# Mutating a minibinder against a Penicillium GRF-like zinc ribbon protein

The target is the GRF-like zinc ribbon domain-containing protein from Penicillium, possibly just one domain of it.

Target sequence: MHIHTGIVPLAPAPDTGPNCMRCGKPSDEFVTETSNRNNNEGRPYFKCVPCNKFLVFNDTRGNDPDNPACSCGVSSKRQAAGHYRQVPRGVHYVCRLGRCNFYVPQMGNTGRQVSLEDVEEELLQLLVRFCVI

Starting binder sequence: QTKREAILEFIKLLFQQMAYSDGQTFSQQTNQILSVIDKYLNKKDFLKAIKALNKETGNNPTTVEEIMEIYKRRLRRRRRRRDDDDDDDLFQ

Every structure and binding outcome here comes from computation rather than experiment.

## I to V at position 11

The binder's I11, in helix 1, makes no lasting contact with the target. Carrying V here, the binder is predicted to bind better than the starting design. V11 does not engage the target either, but the binder repositions and its I33 leaves target L126. The contacts do not explain the gain. This design becomes the parent for further mutations.

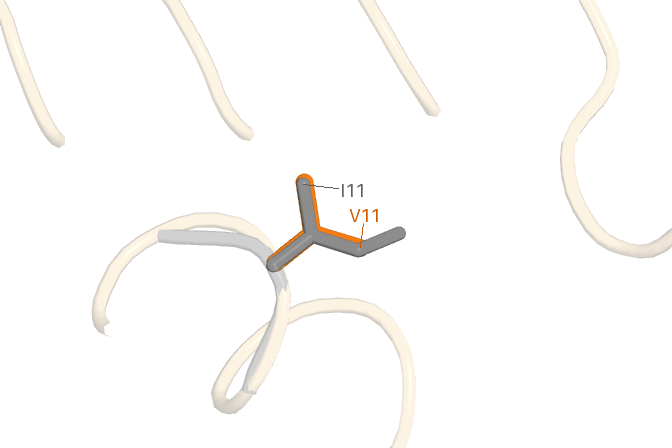
I to V at position 11, with no target residue near enough to draw; close-ups show old side chains in gray, new ones in orange and target residues in blue. Only one of the repeated predictions is pictured each time, with dashes for its possible hydrogen bonds; the text goes by what most predictions agree on, which may be fewer bonds.

## N to H at position 60 and T to E at position 62

Neither the binder's loop residue N60 nor T62, in helix 4, holds on to the target. The pair renders the binder neither more nor less potent in the prediction. H60 reaches target H2 while E62 stays free, so this added contact seems to count for little. The parent stands.

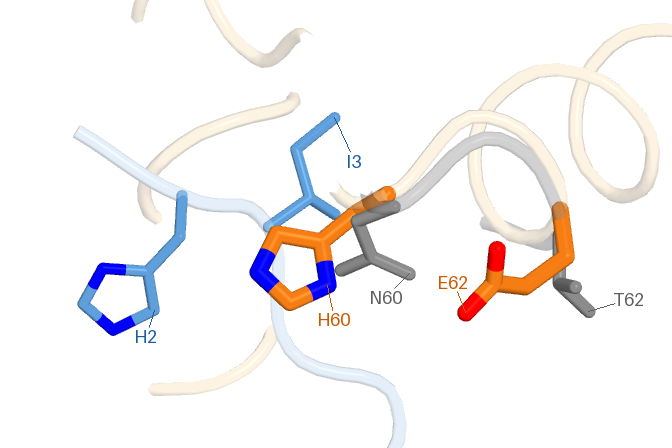
N to H at position 60 and T to E at position 62 near target H2 and I3, with the parent overlaid on the new pose.

## T to D at position 2 and K to Y at position 3

In binder helix 1, T2 grazes target T110, R112 and D118, while K3 lies against target D118 and forms a salt bridge with E120. Under these mutations, predicted affinity moves sharply downward, and the binder cannot be placed with confidence. Removing a positive charge and adding a negative one beside an acidic patch could be responsible, though this design cannot separate the two. Both are dropped.

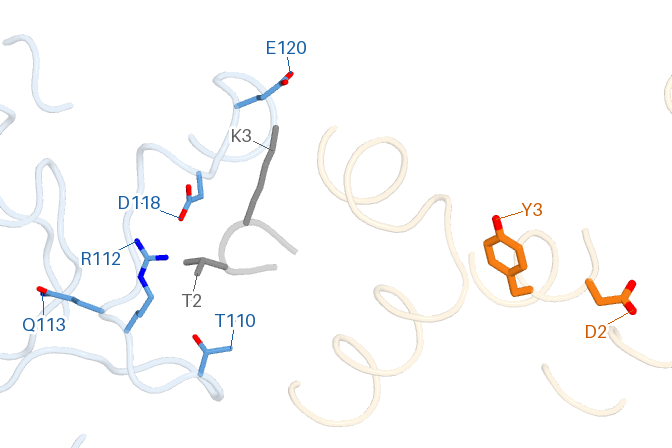
T to D at position 2 and K to Y at position 3, overlaid on the parent's pose near target T110, R112, D118 and E120.

## E to N at position 5

E5, in binder helix 1, rests against target N109 and hydrogen-bonds to the backbone of N109 and T110. Engineered into the parent, the mutation to N loosens predicted binding. N5 only brushes T110, and the binder moves, picking up contacts with target V91, Q106 and V114 that do not compensate. The shorter, neutral side chain probably grips this loop less well, so E5 stays.

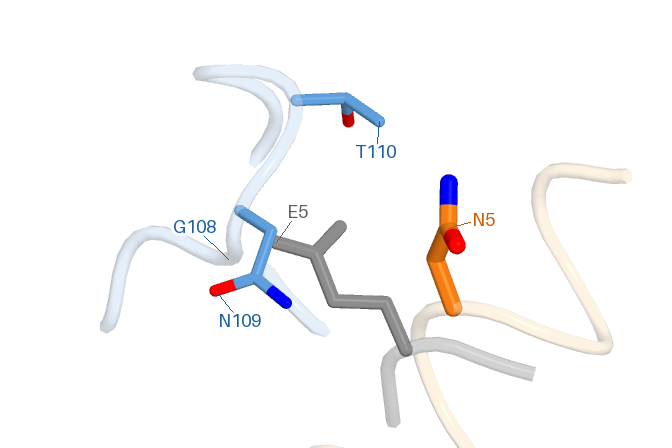
E to N at position 5, beside target G108, N109 and T110.

## K to V at position 3

Here the binder's K3, the partner of target D118 and E120, changes alone. V probably impairs binding severely, and no reliable bound arrangement emerges. Losing the lysine is therefore enough for a large predicted drop, plausibly because V has neither the reach nor the charge for the salt bridge. K3 is kept.

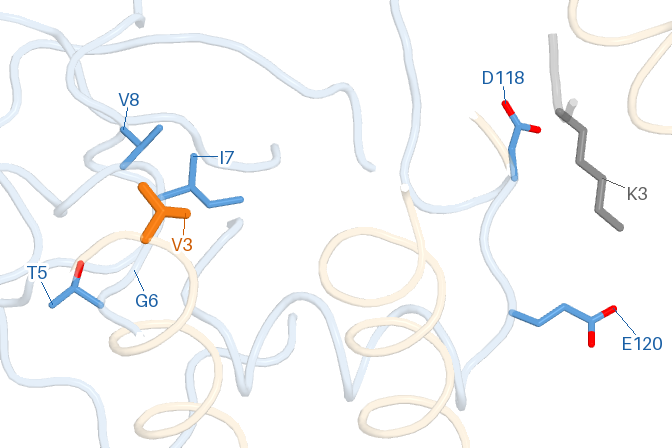
K to V at position 3, overlaid on the parent's pose with target T5 to V8, D118 and E120.

## K to A at position 3

This design trims the same binder lysine, next to target D118 and E120, to a methyl group. Carrying A, the binder is predicted to bind far worse than the parent, again with its placement uncertain. Aromatic, branched and small replacements all fare badly, which points to the missing long, positive side chain more than to crowding. The parent is unchanged.

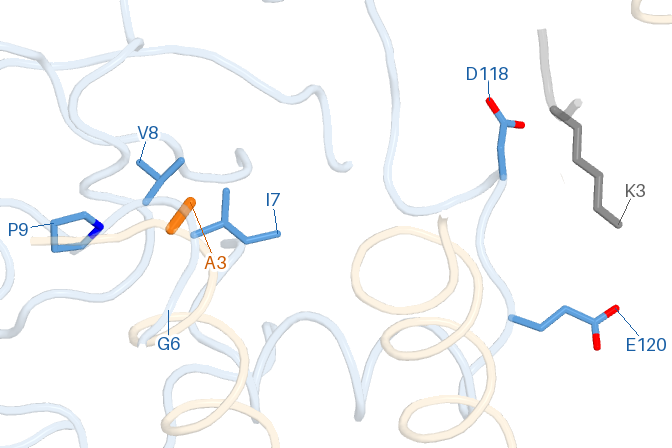
K to A at position 3, overlaid on the parent's pose with target G6 to P9, D118 and E120.

## F to L at position 10 and M to L at position 18

In binder helix 1, F10 sits among target V114, L116, V119 and L127, and M18 skims target I7 and F130. Together, the leucines render the binder more potent in the prediction. L10 keeps that hydrophobic patch except for V119, and L18 settles against F130. As the binder reseats, its E9 gains target Q106 and V114, and its Q29 gains F130. A closer fit may explain the result, but neither mutation can take sole credit. Both enter the parent.

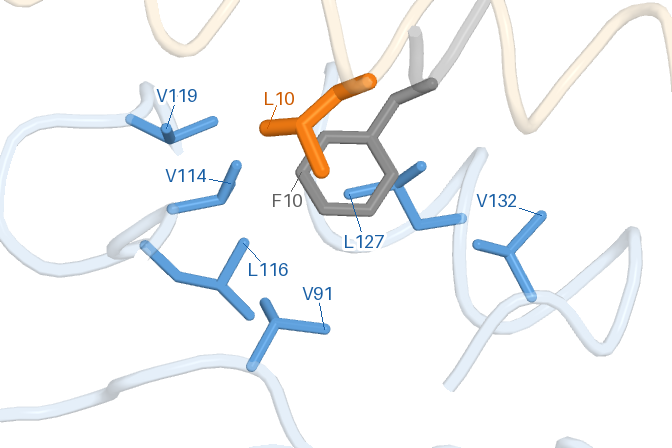
F to L at position 10, among target V91, V114, L116, V119, L127 and V132.

## F to N at position 26 and E to N at position 66

The binder's F26, in helix 2, and E66, in helix 4, have no persistent target partners. Under the two asparagines, computed affinity moves downward. Neither engages the target, yet the binder shifts: its E9 loses a hydrogen bond to target Q106 and its L14 leaves target L127, although other contacts form. The effect looks indirect, perhaps through the binder's own packing. Neither mutation is kept.

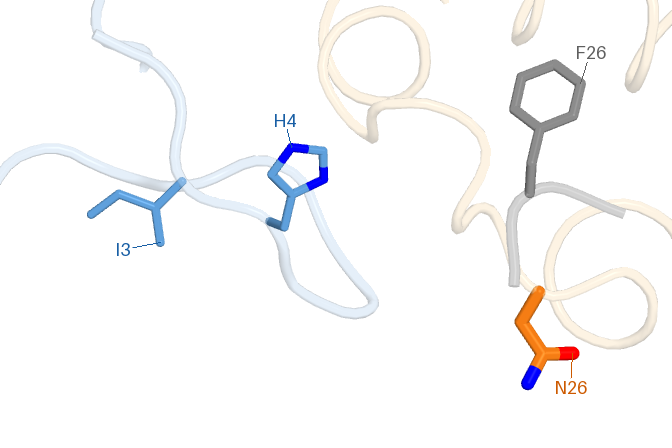
F to N at position 26, near target I3 and H4.

## Q to R at position 17

Q17, in binder helix 1, lies against target D64 and V132. Engineered into the parent, the mutation to R tightens predicted binding. R17 hydrogen-bonds to the backbone of target V8 and F130, adds a backbone-to-backbone bond with V8, and nestles against V8, L10, F130 and V132. Arginine likely suits this site because its long stem covers nonpolar surface while its tip donates hydrogen bonds. R17 is carried forward.

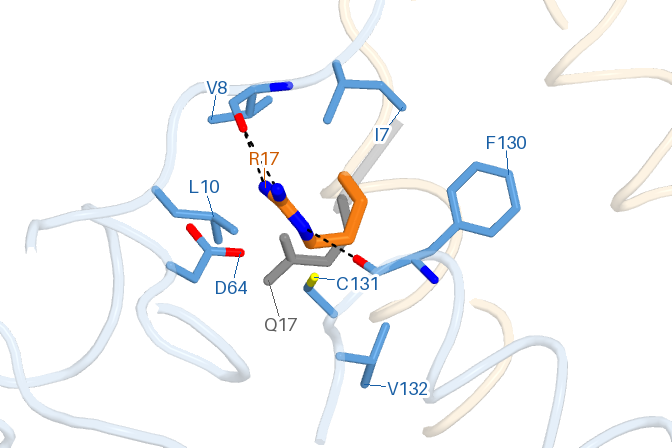
Q to R at position 17, with target V8, L10, D64, F130 and V132.

## L to E at position 13

The binder's L13, in helix 1, leans on target R78 and V132. E probably impairs binding, and by a wide margin. This is despite E13 forming a salt bridge with R78, hydrogen-bonding to target Q106 and still touching V132. The binder's E9 meanwhile loses Q106. The new polar bonds may not repay the cost of taking a carboxylate out of water and giving up leucine's hydrophobic contact. L13 stays.

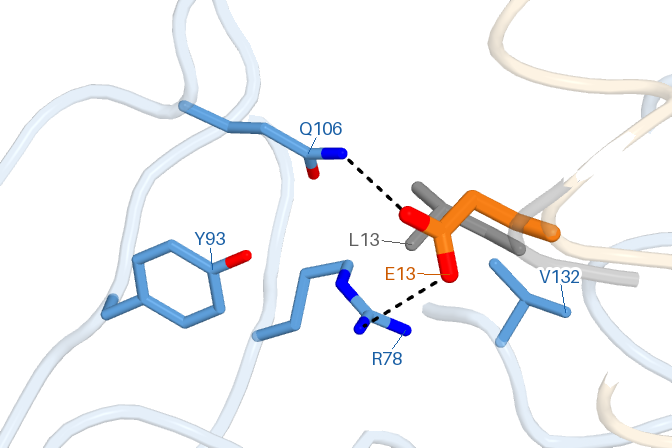
L to E at position 13, with target R78, Y93, Q106 and V132.

## Q to E at position 32

Q32, in binder helix 2, hydrogen-bonds to target R129. Carrying E here, the binder is expected to bind much like the parent. The hydrogen bond becomes a salt bridge, suggesting that either polar partner serves R129 about equally. The parent retains Q32.

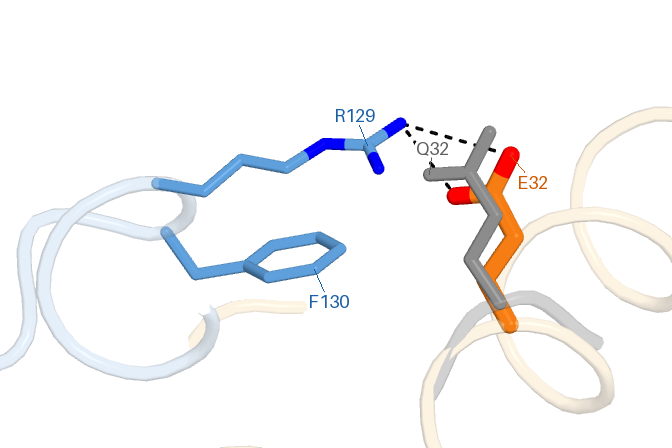
Q to E at position 32, beside target R129 and F130.

## K to Y at position 39

K39, in binder helix 2, lies along target E122 and forms a salt bridge with it. Y renders the binder far less potent in the prediction. Y39 finds no stable partner, the binder moves, and its R17 loses both packing and the backbone-to-backbone bond with target V8. The charge pair probably helps hold the whole binder in position, so K39 remains.

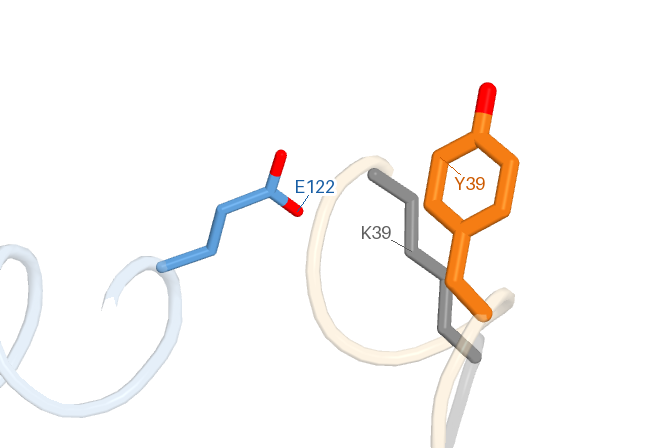
K to Y at position 39, beside target E122.

## E to I at position 5 and A to I at position 19

In binder helix 1, E5 now touches target G108 and T110 and hydrogen-bonds to N109 and T110. The binder's A19 sits against target H4 and shares a backbone hydrogen bond with G6. Under the two isoleucines, predicted affinity moves steeply downward. I5 merely rests on T110, I19 disengages, and the binder's I7 leaves target L123. The missing hydrogen bonds at position 5 fit the earlier result with N, but extra bulk at position 19 may also matter. Both mutations are discarded.

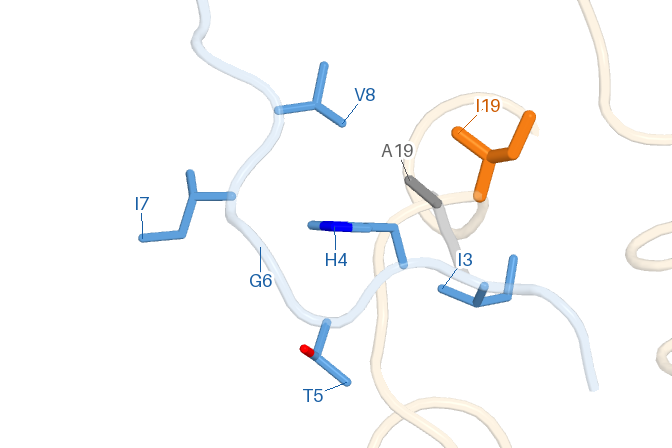
A to I at position 19, alongside target I3 to V8.

## Y to K at position 20 and I to V at position 33

Y20, in binder helix 1, rests on target H4 and hydrogen-bonds through its backbone to H4 and T5. I33, in binder helix 2, touches target L126 and F130. Engineered into the parent, these mutations tighten predicted binding. K20 instead lies against target L10 and D64 and forms salt bridges with D64 and D66, while V33 keeps the same hydrophobic partners. The binder's E9 also trades target Q106 for G108 and N109. Matching the acidic loop is a plausible explanation, though neither mutation is tested alone. Both join the parent.

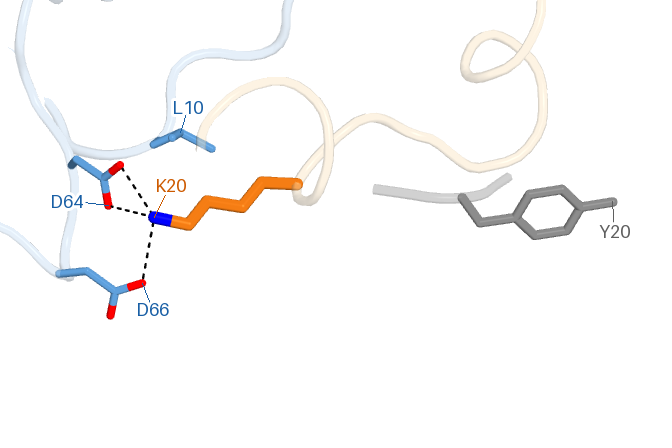
Y to K at position 20 with target L10, D64 and D66, the parent overlaid on the new pose.

## Q to W at position 29

Q29, in binder helix 2, touches target F130 and hydrogen-bonds to the backbone of target G6. W probably impairs binding. Its ring lies against R129 and F130, but the G6 bond disappears and the binder's K39 no longer nestles against target E122. Added nonpolar contact apparently does not offset these losses, and Q29 stays.

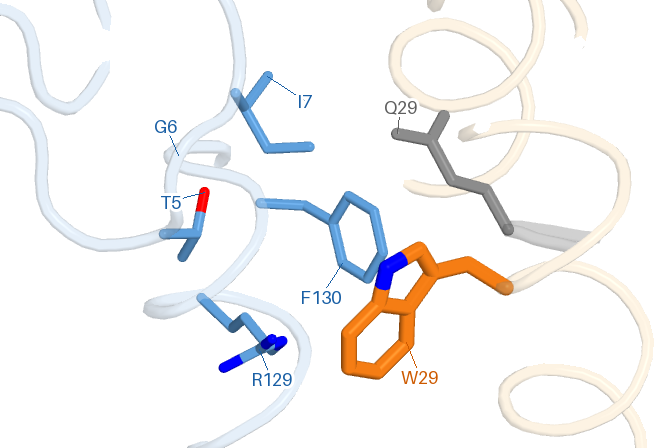
Q to W at position 29, with target T5, G6, I7, R129 and F130.

## P to K at position 61 and T to E at position 62

P61 and T62, in binder helix 4, form no lasting target contacts. Carrying K and E here, the binder is predicted to bind like the parent. The new residues also stay off the target, which probably explains the tolerance. They are not adopted.

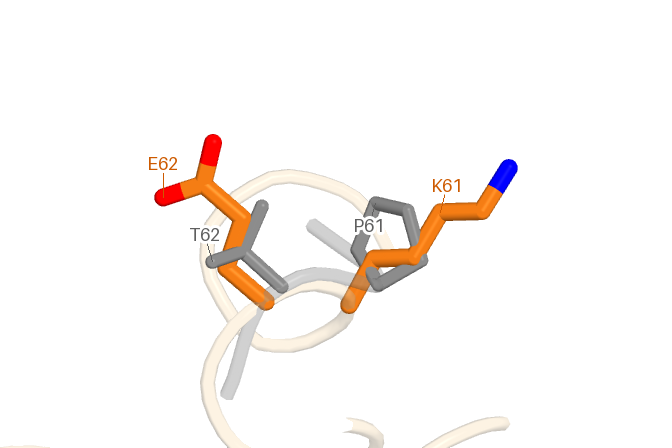
P to K at position 61 and T to E at position 62, with no target residue near enough to draw.

## D to E at position 83

D83 lies in a binder loop and does not engage the target. E renders the binder neither more nor less potent in the prediction. It preserves the charge and likewise finds no partner, so little change is reasonable. The parent keeps D83.

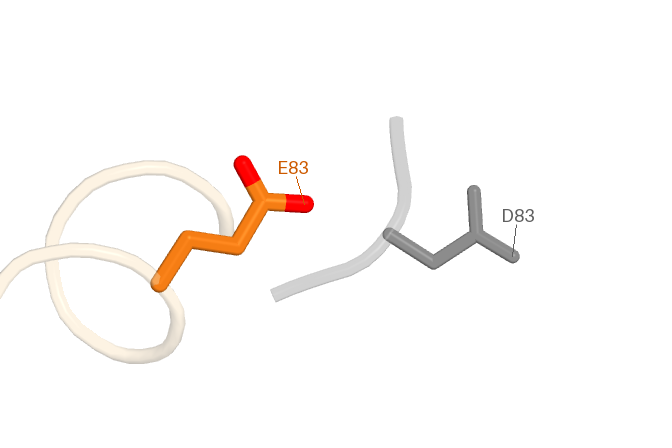
D to E at position 83, with the parent overlaid on the new pose and no target residue near enough to draw.

## The resulting binder and what the target favors

The best design carries L10, V11, R17, L18, K20 and V33. It is predicted to bind far better than the starting binder, and its interface is modelled with confidence.

Final binder sequence: QTKREAILELVKLLFQRLAKSDGQTFSQQTNQVLSVIDKYLNKKDFLKAIKALNKETGNNPTTVEEIMEIYKRRLRRRRRRRDDDDDDDLFQ

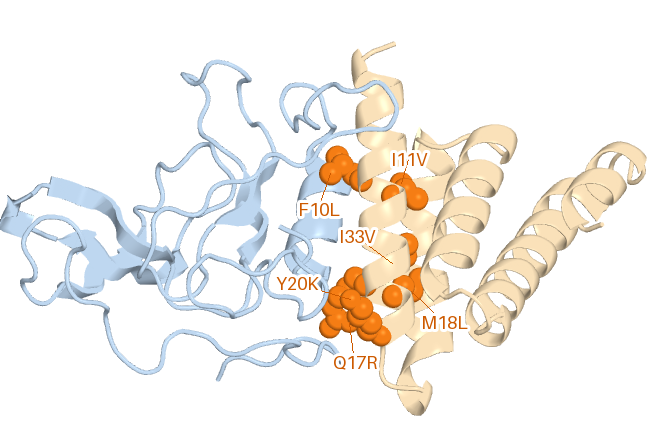
The final complex, with the target in pale blue, the binder in pale orange and side chains that differ from the start as orange spheres.

The predictions favor a hydrophobic center supplied by binder helices 1 and 2. The binder's I7, L10, L14, V33 and V36 cover target V114, L116, L123, L126, L127 and F130, while its L13 meets target R78 and V132. Medium-sized aliphatic side chains serve here, although positions 7, 14 and 36 are untested.

Around that center, the predictions favor lysines facing the target's acids: binder K3 at D118 and E120, K39 at E122 and, with less direct evidence, K20 at D64 and D66. They also favor polar side chains long enough to reach the target's loops. Binder R17 bonds to the backbone of V8 and F130, Q29 to that of G6, and E9 to that of N109, while E5 ends up touching T110 and paired with R112.

The changes to avoid, by these predictions, are neutral replacements for K3 or K39, a shorter or nonpolar residue at position 5, an acid at 13 and a large aromatic at 29. A new salt bridge is no guarantee of better predicted binding, as positions 13 and 32 show. The substitutions tried at binder positions 60 to 62 and 83 make little difference, but others outside the interface can reposition the binder, so each needs judging across the whole complex.